# Varying a minibinder against carbon monoxide dehydrogenase

Our target was carbon monoxide dehydrogenase from Chloroflexota.

Target sequence: MKISGDYVFDAPRETVWRVLRDPDVLASALPGTQRLERVDENVYQGEMKVRIGPVGGKFGGKITLSDEVPPERYTMTVEGEGSTGFLKGVGNITLEALDDGRTRMVYAGEVQIGGRVASVGQRLFDSVSRSIIRQGLDKINQALQDEGE

Starting binder: SNGKLVSLREVVKEVDDFMEEEFEEALKKVKGNPRAYRVVKGLLEYSRKVMKDLYKIAEEFEEERYDSEDREAYIMLLVGLIMIGLFIVARFLA

Modelled complex:
């Protein structure tokens, strides 16, 4: 399954790069997270318990950053595994400086989903992932407006 | 299959209920810590915006039906995707 899109930040490329590549962003604690830890310079692992009605189990995850060319591009690998299936995604993120001092992010990647939802269509996955990504980038962009030197 | 089907809206509602319960518990745990409370509240706002979008997506897919035996897997997929979003956003709310 594929994901792709673009987003324009109201900040210079160097500022966007610094914030997006900060490993502490990936290590921040979340409600319900059992464990999230840095296991290497560019590798994070986490585990959480999930219970939704009769659905329960542990969900494990791993995020890896690689192939960096600062302040321009990097690759993000996301892996997830639980009782009902797995997810593995590889995405390429590129930042382009715009003429007016803003920054365009272009992202493109592929996601493998295994288990009982193997019939999940590209259209459904694309719609959901775009929402999650856009809402997250909006929050980051807001934070960039408040970040000083 | 056993012929029982579920809709995307039913799956989204279960995810929504789970996220609301998780954040309700999390807010209680951090009520005495103003900084932690603000972070958790901001993550709840993000979660609610995503869920609003997911309900709209469910309307776009209202004709699709899924085997009820796969409901658990769809729920876990959506939760996993949202969790990734939460991990990324949390740093910027601290």

Every structure and outcome here was computed, so take them as plausible predictions that no experiment has checked.

## Round 1: p.Asp53Glu

The first change lengthened Asp53, on the binder's second helix, which hydrogen-bonded to the target's Ser131 and Gln135. The verdict on predicted affinity was no real departure from the starting design, which remained the incumbent. Glutamate still touched Ser131 but lost both bonds, suggesting that they were dispensable or that small gains elsewhere compensated.

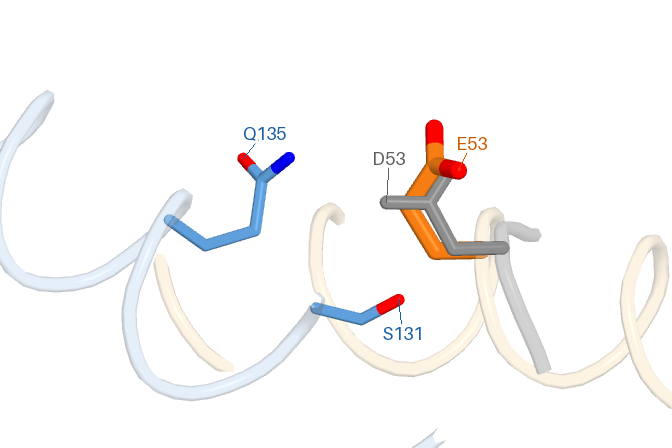
Here is p.Asp53Glu, with the old side chain gray, the new one orange, and target Ser131 and Gln135 blue. Throughout, dashed lines are the polar contacts of just the one model drawn; the text follows the consensus of the predictions, so the two can differ.

## Round 2: p.Val50Leu+p.Leu81Glu

The binder's Val50, on helix 2, rested against target Ile132 and Gln135, while its Leu81, on helix 3, met target Phe125 and Val128. In this variant, the modelled hold on the target was far weaker. No reliable bound arrangement emerged. Burying a charge among hydrophobic residues was the likely problem, although the two changes were not separated.

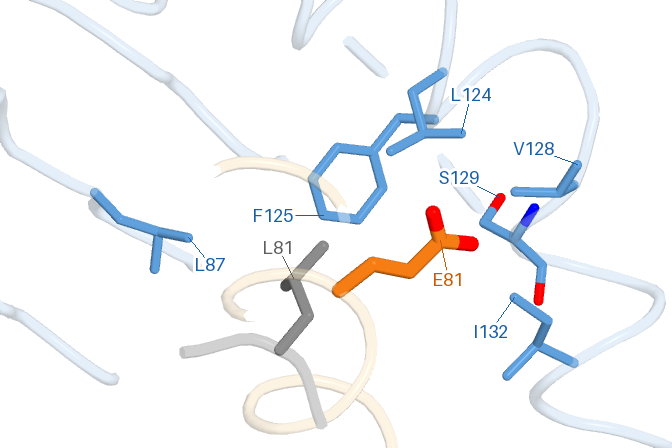
This is p.Leu81Glu among target residues including Phe125, Val128 and Ile132.

## Round 3: p.Tyr66Arg

Tyr66, in a binder loop, only grazed target Leu124. Introducing arginine sharply decreased predicted affinity. The binder could no longer be placed with confidence, which so slight a contact did not explain. Perhaps the ring had supported the loop's shape.

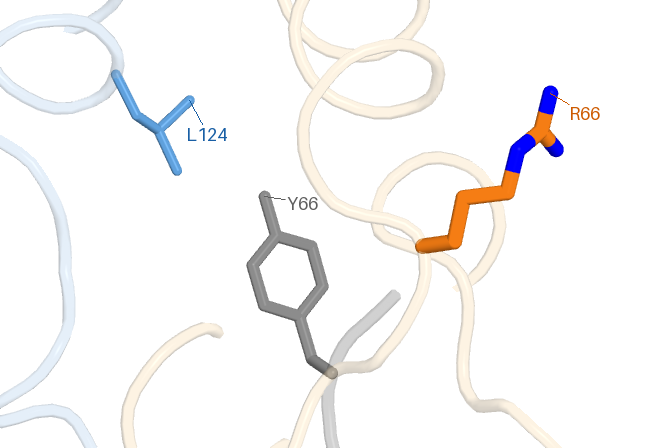
Here p.Tyr66Arg is laid onto the earlier design's pose, beside target Leu124.

## Round 4: p.Ile57Trp

Back on helix 2, the binder's Ile57 lay against target Ser127 and Val128. With tryptophan there, the binder was expected to bind less avidly than the incumbent. The ring kept both neighbours and also reached target Leu124, so its bulk may have cost more than the extra contact returned.

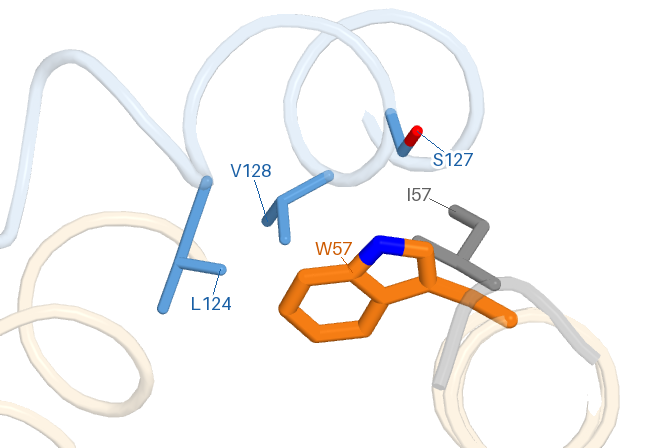
The p.Ile57Trp change appears with target Leu124, Ser127 and Val128.

## Round 5: p.Ile57Tyr

The same isoleucine, over target Ser127 and Val128, next became tyrosine. This variant came out at about parity in predicted affinity, and the incumbent stayed. Tyrosine kept only Ser127, while binder Arg91 gained hydrogen bonds to the target backbone at Arg21 and Asp22. A single ring was perhaps easier to accommodate than tryptophan's two.

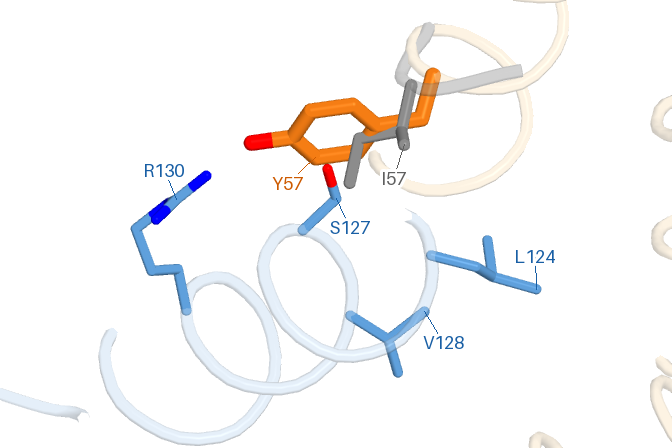
This view shows p.Ile57Tyr with target Leu124, Ser127, Val128 and Arg130.

## Round 6: p.Arg71Gln+p.Tyr74Trp

On binder helix 3, Arg71 brushed target Pro54, and Tyr74 leaned on target Val120. The affinity prediction read essentially level with the incumbent, so neither change was kept. Gln71 found no lasting partner, while Trp74 spread across the target's Val120, Leu124 and Val128. Either that wider coverage added little, or the changes offset each other.

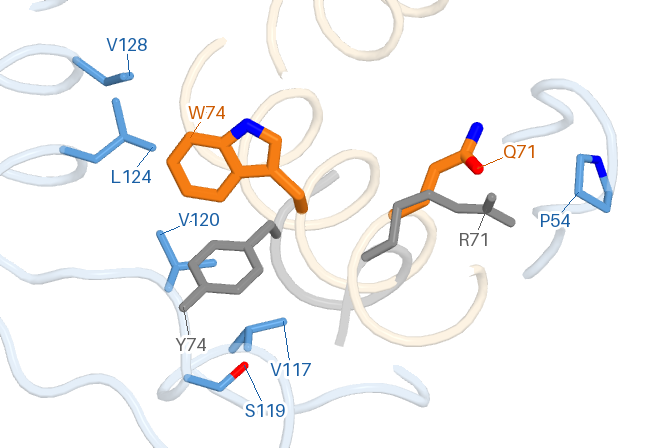
Here is p.Arg71Gln+p.Tyr74Trp near target Pro54, Val120, Leu124 and Val128.

## Round 7: p.Asp53Tyr

Tyrosine now replaced binder Asp53, the hydrogen-bond partner of target Ser131 and Gln135. The variant's computed hold was weaker. Only packing against Ser131 remained. Since glutamate had shed the same bonds without penalty, the likelier trouble was a bulky ring at a polar site.

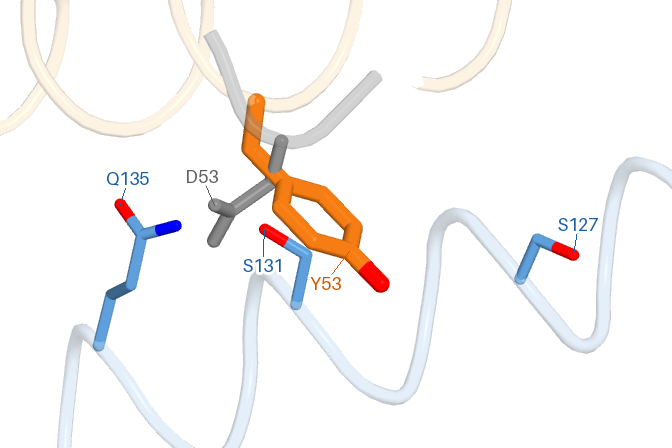
This is p.Asp53Tyr beside target Ser127, Ser131 and Gln135.

## Round 8: p.Tyr74Leu

The binder's Tyr74, against target Val120, changed alone this time. Introducing leucine increased predicted affinity, and this design became the incumbent. Leucine kept the Val120 contact, binder Leu77 reached target Gly121, and binder Glu69 traded a backbone hydrogen bond for a salt bridge with target Arg116. A compact aliphatic side chain may have let helix 3 settle better than either aromatic did.

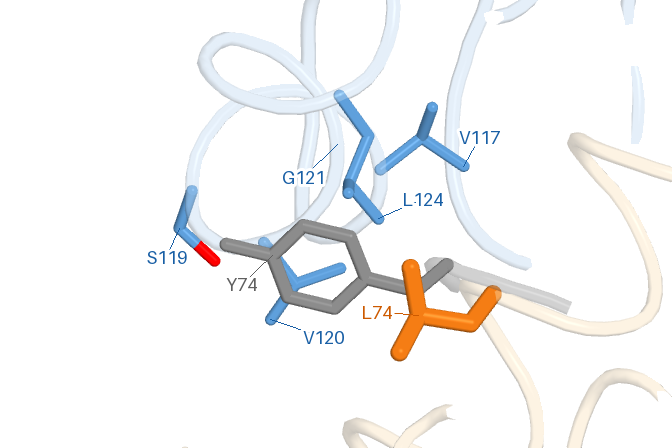
The p.Tyr74Leu change appears with target Val117, Val120, Gly121 and Leu124.

## Round 9: p.Ile57Val

This change trimmed one carbon from binder Ile57, the neighbour of target Ser127 and Val128. The result was expected to bind about as avidly as the incumbent, and was set aside. Valine touched Ser127 but not Val128, as tyrosine had, suggesting that this particular contact mattered little.

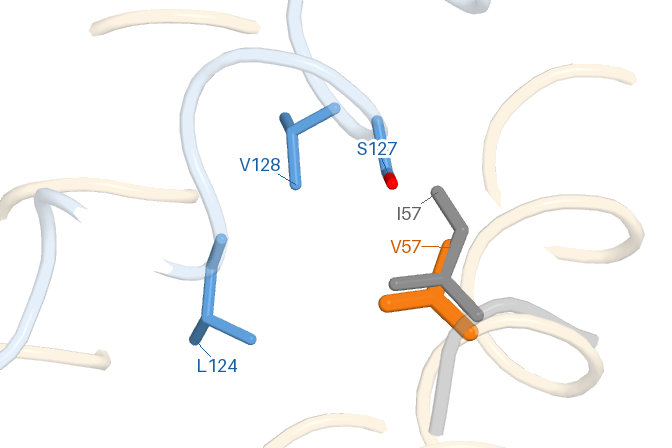
Here is p.Ile57Val with target Leu124, Ser127 and Val128.

## Round 10: p.Leu81Val+p.Gly85Tyr

On binder helix 3, Leu81 covered target Phe125 and Val128, and Gly85, a turn along, scarcely reached target Ile132. This pair brought a large loss in predicted affinity. Val81 retained only Phe125, Tyr85 pressed on target Ile132 and Ile133, and binder Leu77 left target Gly121. The ring may have wedged the surfaces apart, though the shortened side chain at 81 could have shared the blame.

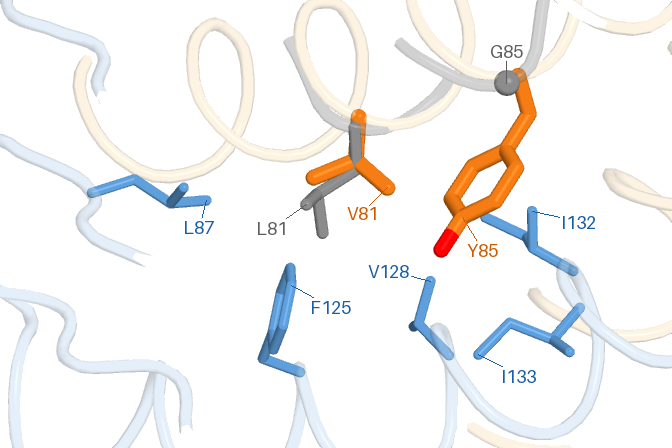
This view shows p.Leu81Val+p.Gly85Tyr with target Phe125, Val128, Ile132 and Ile133.

## Round 11: p.Leu81Asn

Binder Leu81, on target Phe125 and Val128, then became asparagine, similar in size but polar. The predicted affinity showed a decline from the incumbent. Asparagine touched target Val128 and Ile132 and hydrogen-bonded to Ser129, but gave up Phe125. The new bond probably could not repay the cost of stripping water from an amide.

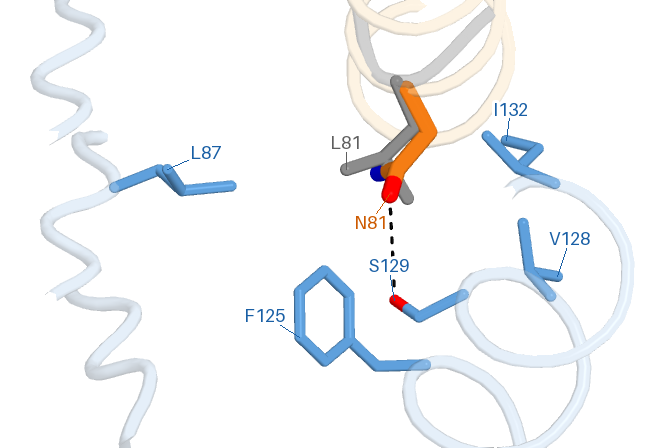
This is p.Leu81Asn among target Phe125, Val128, Ser129 and Ile132.

## Round 12: p.Glu69Gln

Glu69, at the start of binder helix 3, formed a salt bridge with target Arg116. In the glutamine variant, the modelled hold was about unchanged, and the incumbent stood. The neutral side chain only skimmed Arg116, so the bridge seemed worth little, as is common where water competes for charges.

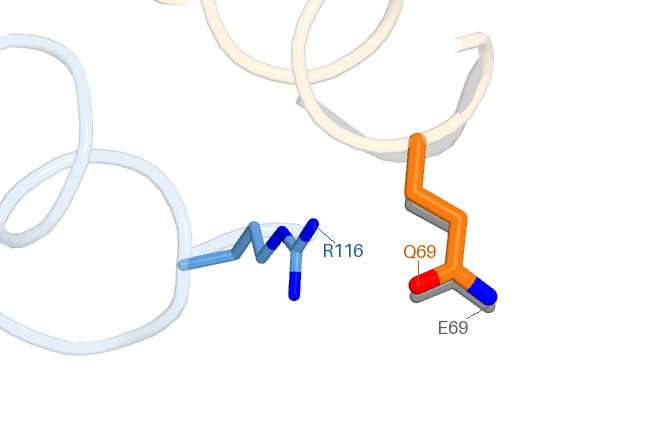
Here is p.Glu69Gln beside target Arg116.

## Round 13: p.Ala26Lys

Over on helix 1, the binder's Ala26 sat against target Pro31. Introducing lysine raised computed affinity, so it joined Leu74 in a new incumbent. Lys26 lay along target Ser28 and hydrogen-bonded to the backbone of Ser28 and Leu30. Its long, amine-tipped chain plausibly helped by reaching carbonyl oxygens that alanine could not engage.

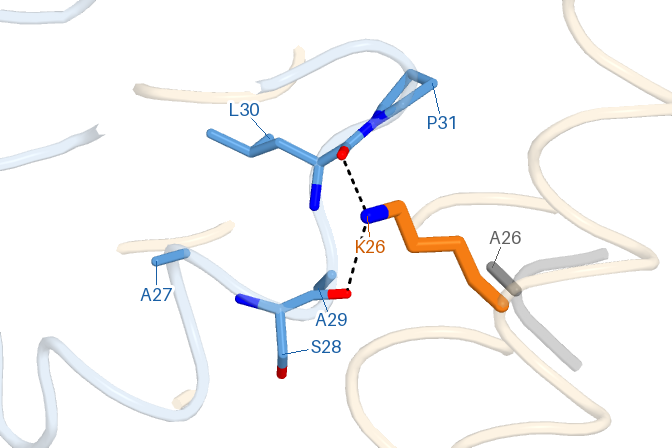
The p.Ala26Lys change appears with target Ala27 through Pro31.

## Round 14: p.Glu22Arg+p.Leu93Tyr

Glu22, on binder helix 1, touched target Pro31 and hydrogen-bonded to the backbone of Gly32, while Leu93, ending binder helix 3, met target Lys139. The doubly changed binder was expected to bind less avidly than the incumbent. Both packing contacts survived, but the Gly32 bond vanished, as did the bond from binder Lys26 to target Leu30. Arginine may have repelled that lysine, one turn away, although tyrosine's part was not isolated.

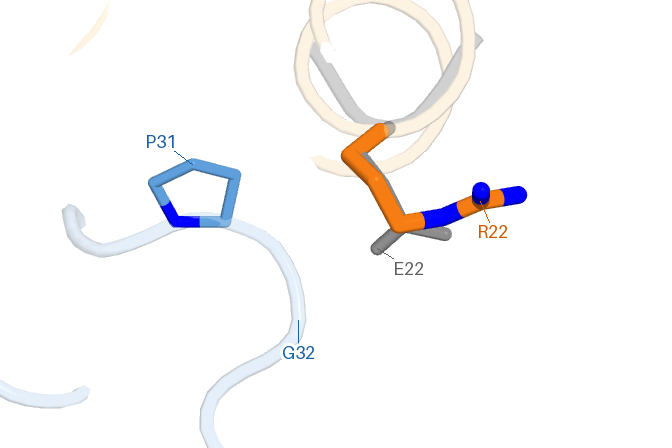
This view shows p.Glu22Arg with target Pro31 and Gly32.

## Round 15: p.Glu64Asp

Glu64, in a binder loop, paired with target Arg123. Shortening it to aspartate gave approximate parity in predicted affinity, and glutamate stayed. The salt bridge persisted, presumably because the loop and the arginine were flexible enough for either length.

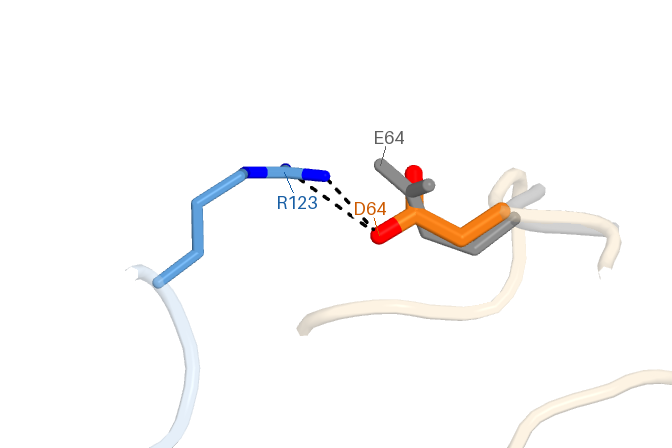
This is p.Glu64Asp beside target Arg123.

## Round 16: p.Val40Thr+p.Glu69Lys

The binder's Val40, on helix 2, touched target Ala29, and its Glu69 still bridged to target Arg116. The predicted affinity marked an improvement over the incumbent, and both changes were kept. Thr40 hydrogen-bonded to the Ala29 backbone, while Lys69 lay against Arg116 without a salt bridge. Threonine's hydroxyl, on a valine-like frame, offered an appealing explanation, but neither change was tested alone.

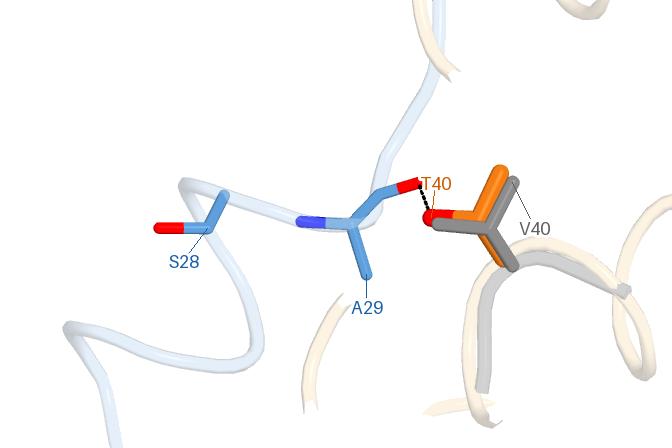
Here is p.Val40Thr with target Ser28 and Ala29.

## Together: p.Ala26Lys+p.Val40Thr+p.Glu69Lys+p.Tyr74Leu

That last incumbent was the best design overall, and was predicted to bind far better than the start.

Final binder: SNGKLVSLREVVKEVDDFMEEEFEEKLKKVKGNPRAYRVTKGLLEYSRKVMKDLYKIAEEFEEERYDSKDREALIMLLVGLIMIGLFIVARFLA

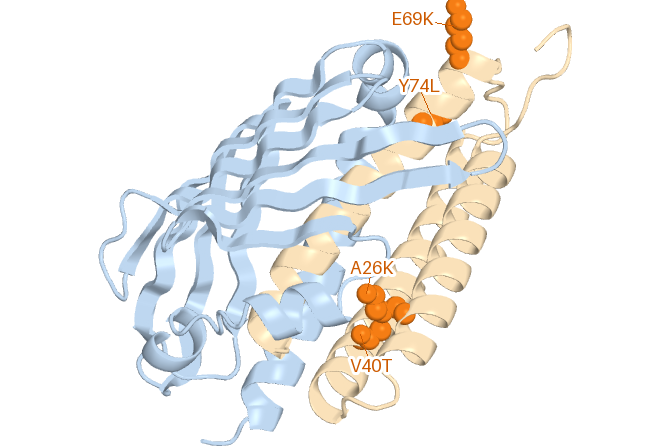
The whole final complex shows the target in pale blue, the binder in pale orange, and side chains that differ from the start as orange spheres.

## What the predictions favored

So what did this target want? At the centre, the predictions favored medium-sized aliphatic side chains on binder helix 3, with Leu74 against target Val120 and Leu81 against target Phe125. The binder's Phe18, Met76 and Phe87 extended the hydrophobic interface, although they were never varied. Beside the target's Ser28 to Gly32 stretch, the preference was for side chains able to hydrogen-bond to backbone: Lys26 most clearly, with Thr40 and Glu22 supported only by paired changes.

Other binder positions were more forgiving. Position 57 accepted isoleucine, valine or tyrosine, positions 53 and 64 took either acid, and position 69 did not need a negative charge.

The predictions argued against a polar residue at binder position 81, tyrosine at 53, tryptophan at 57 and arginine in place of Tyr66. Less certainly, they also disfavored arginine at 22 and a large ring in place of Gly85.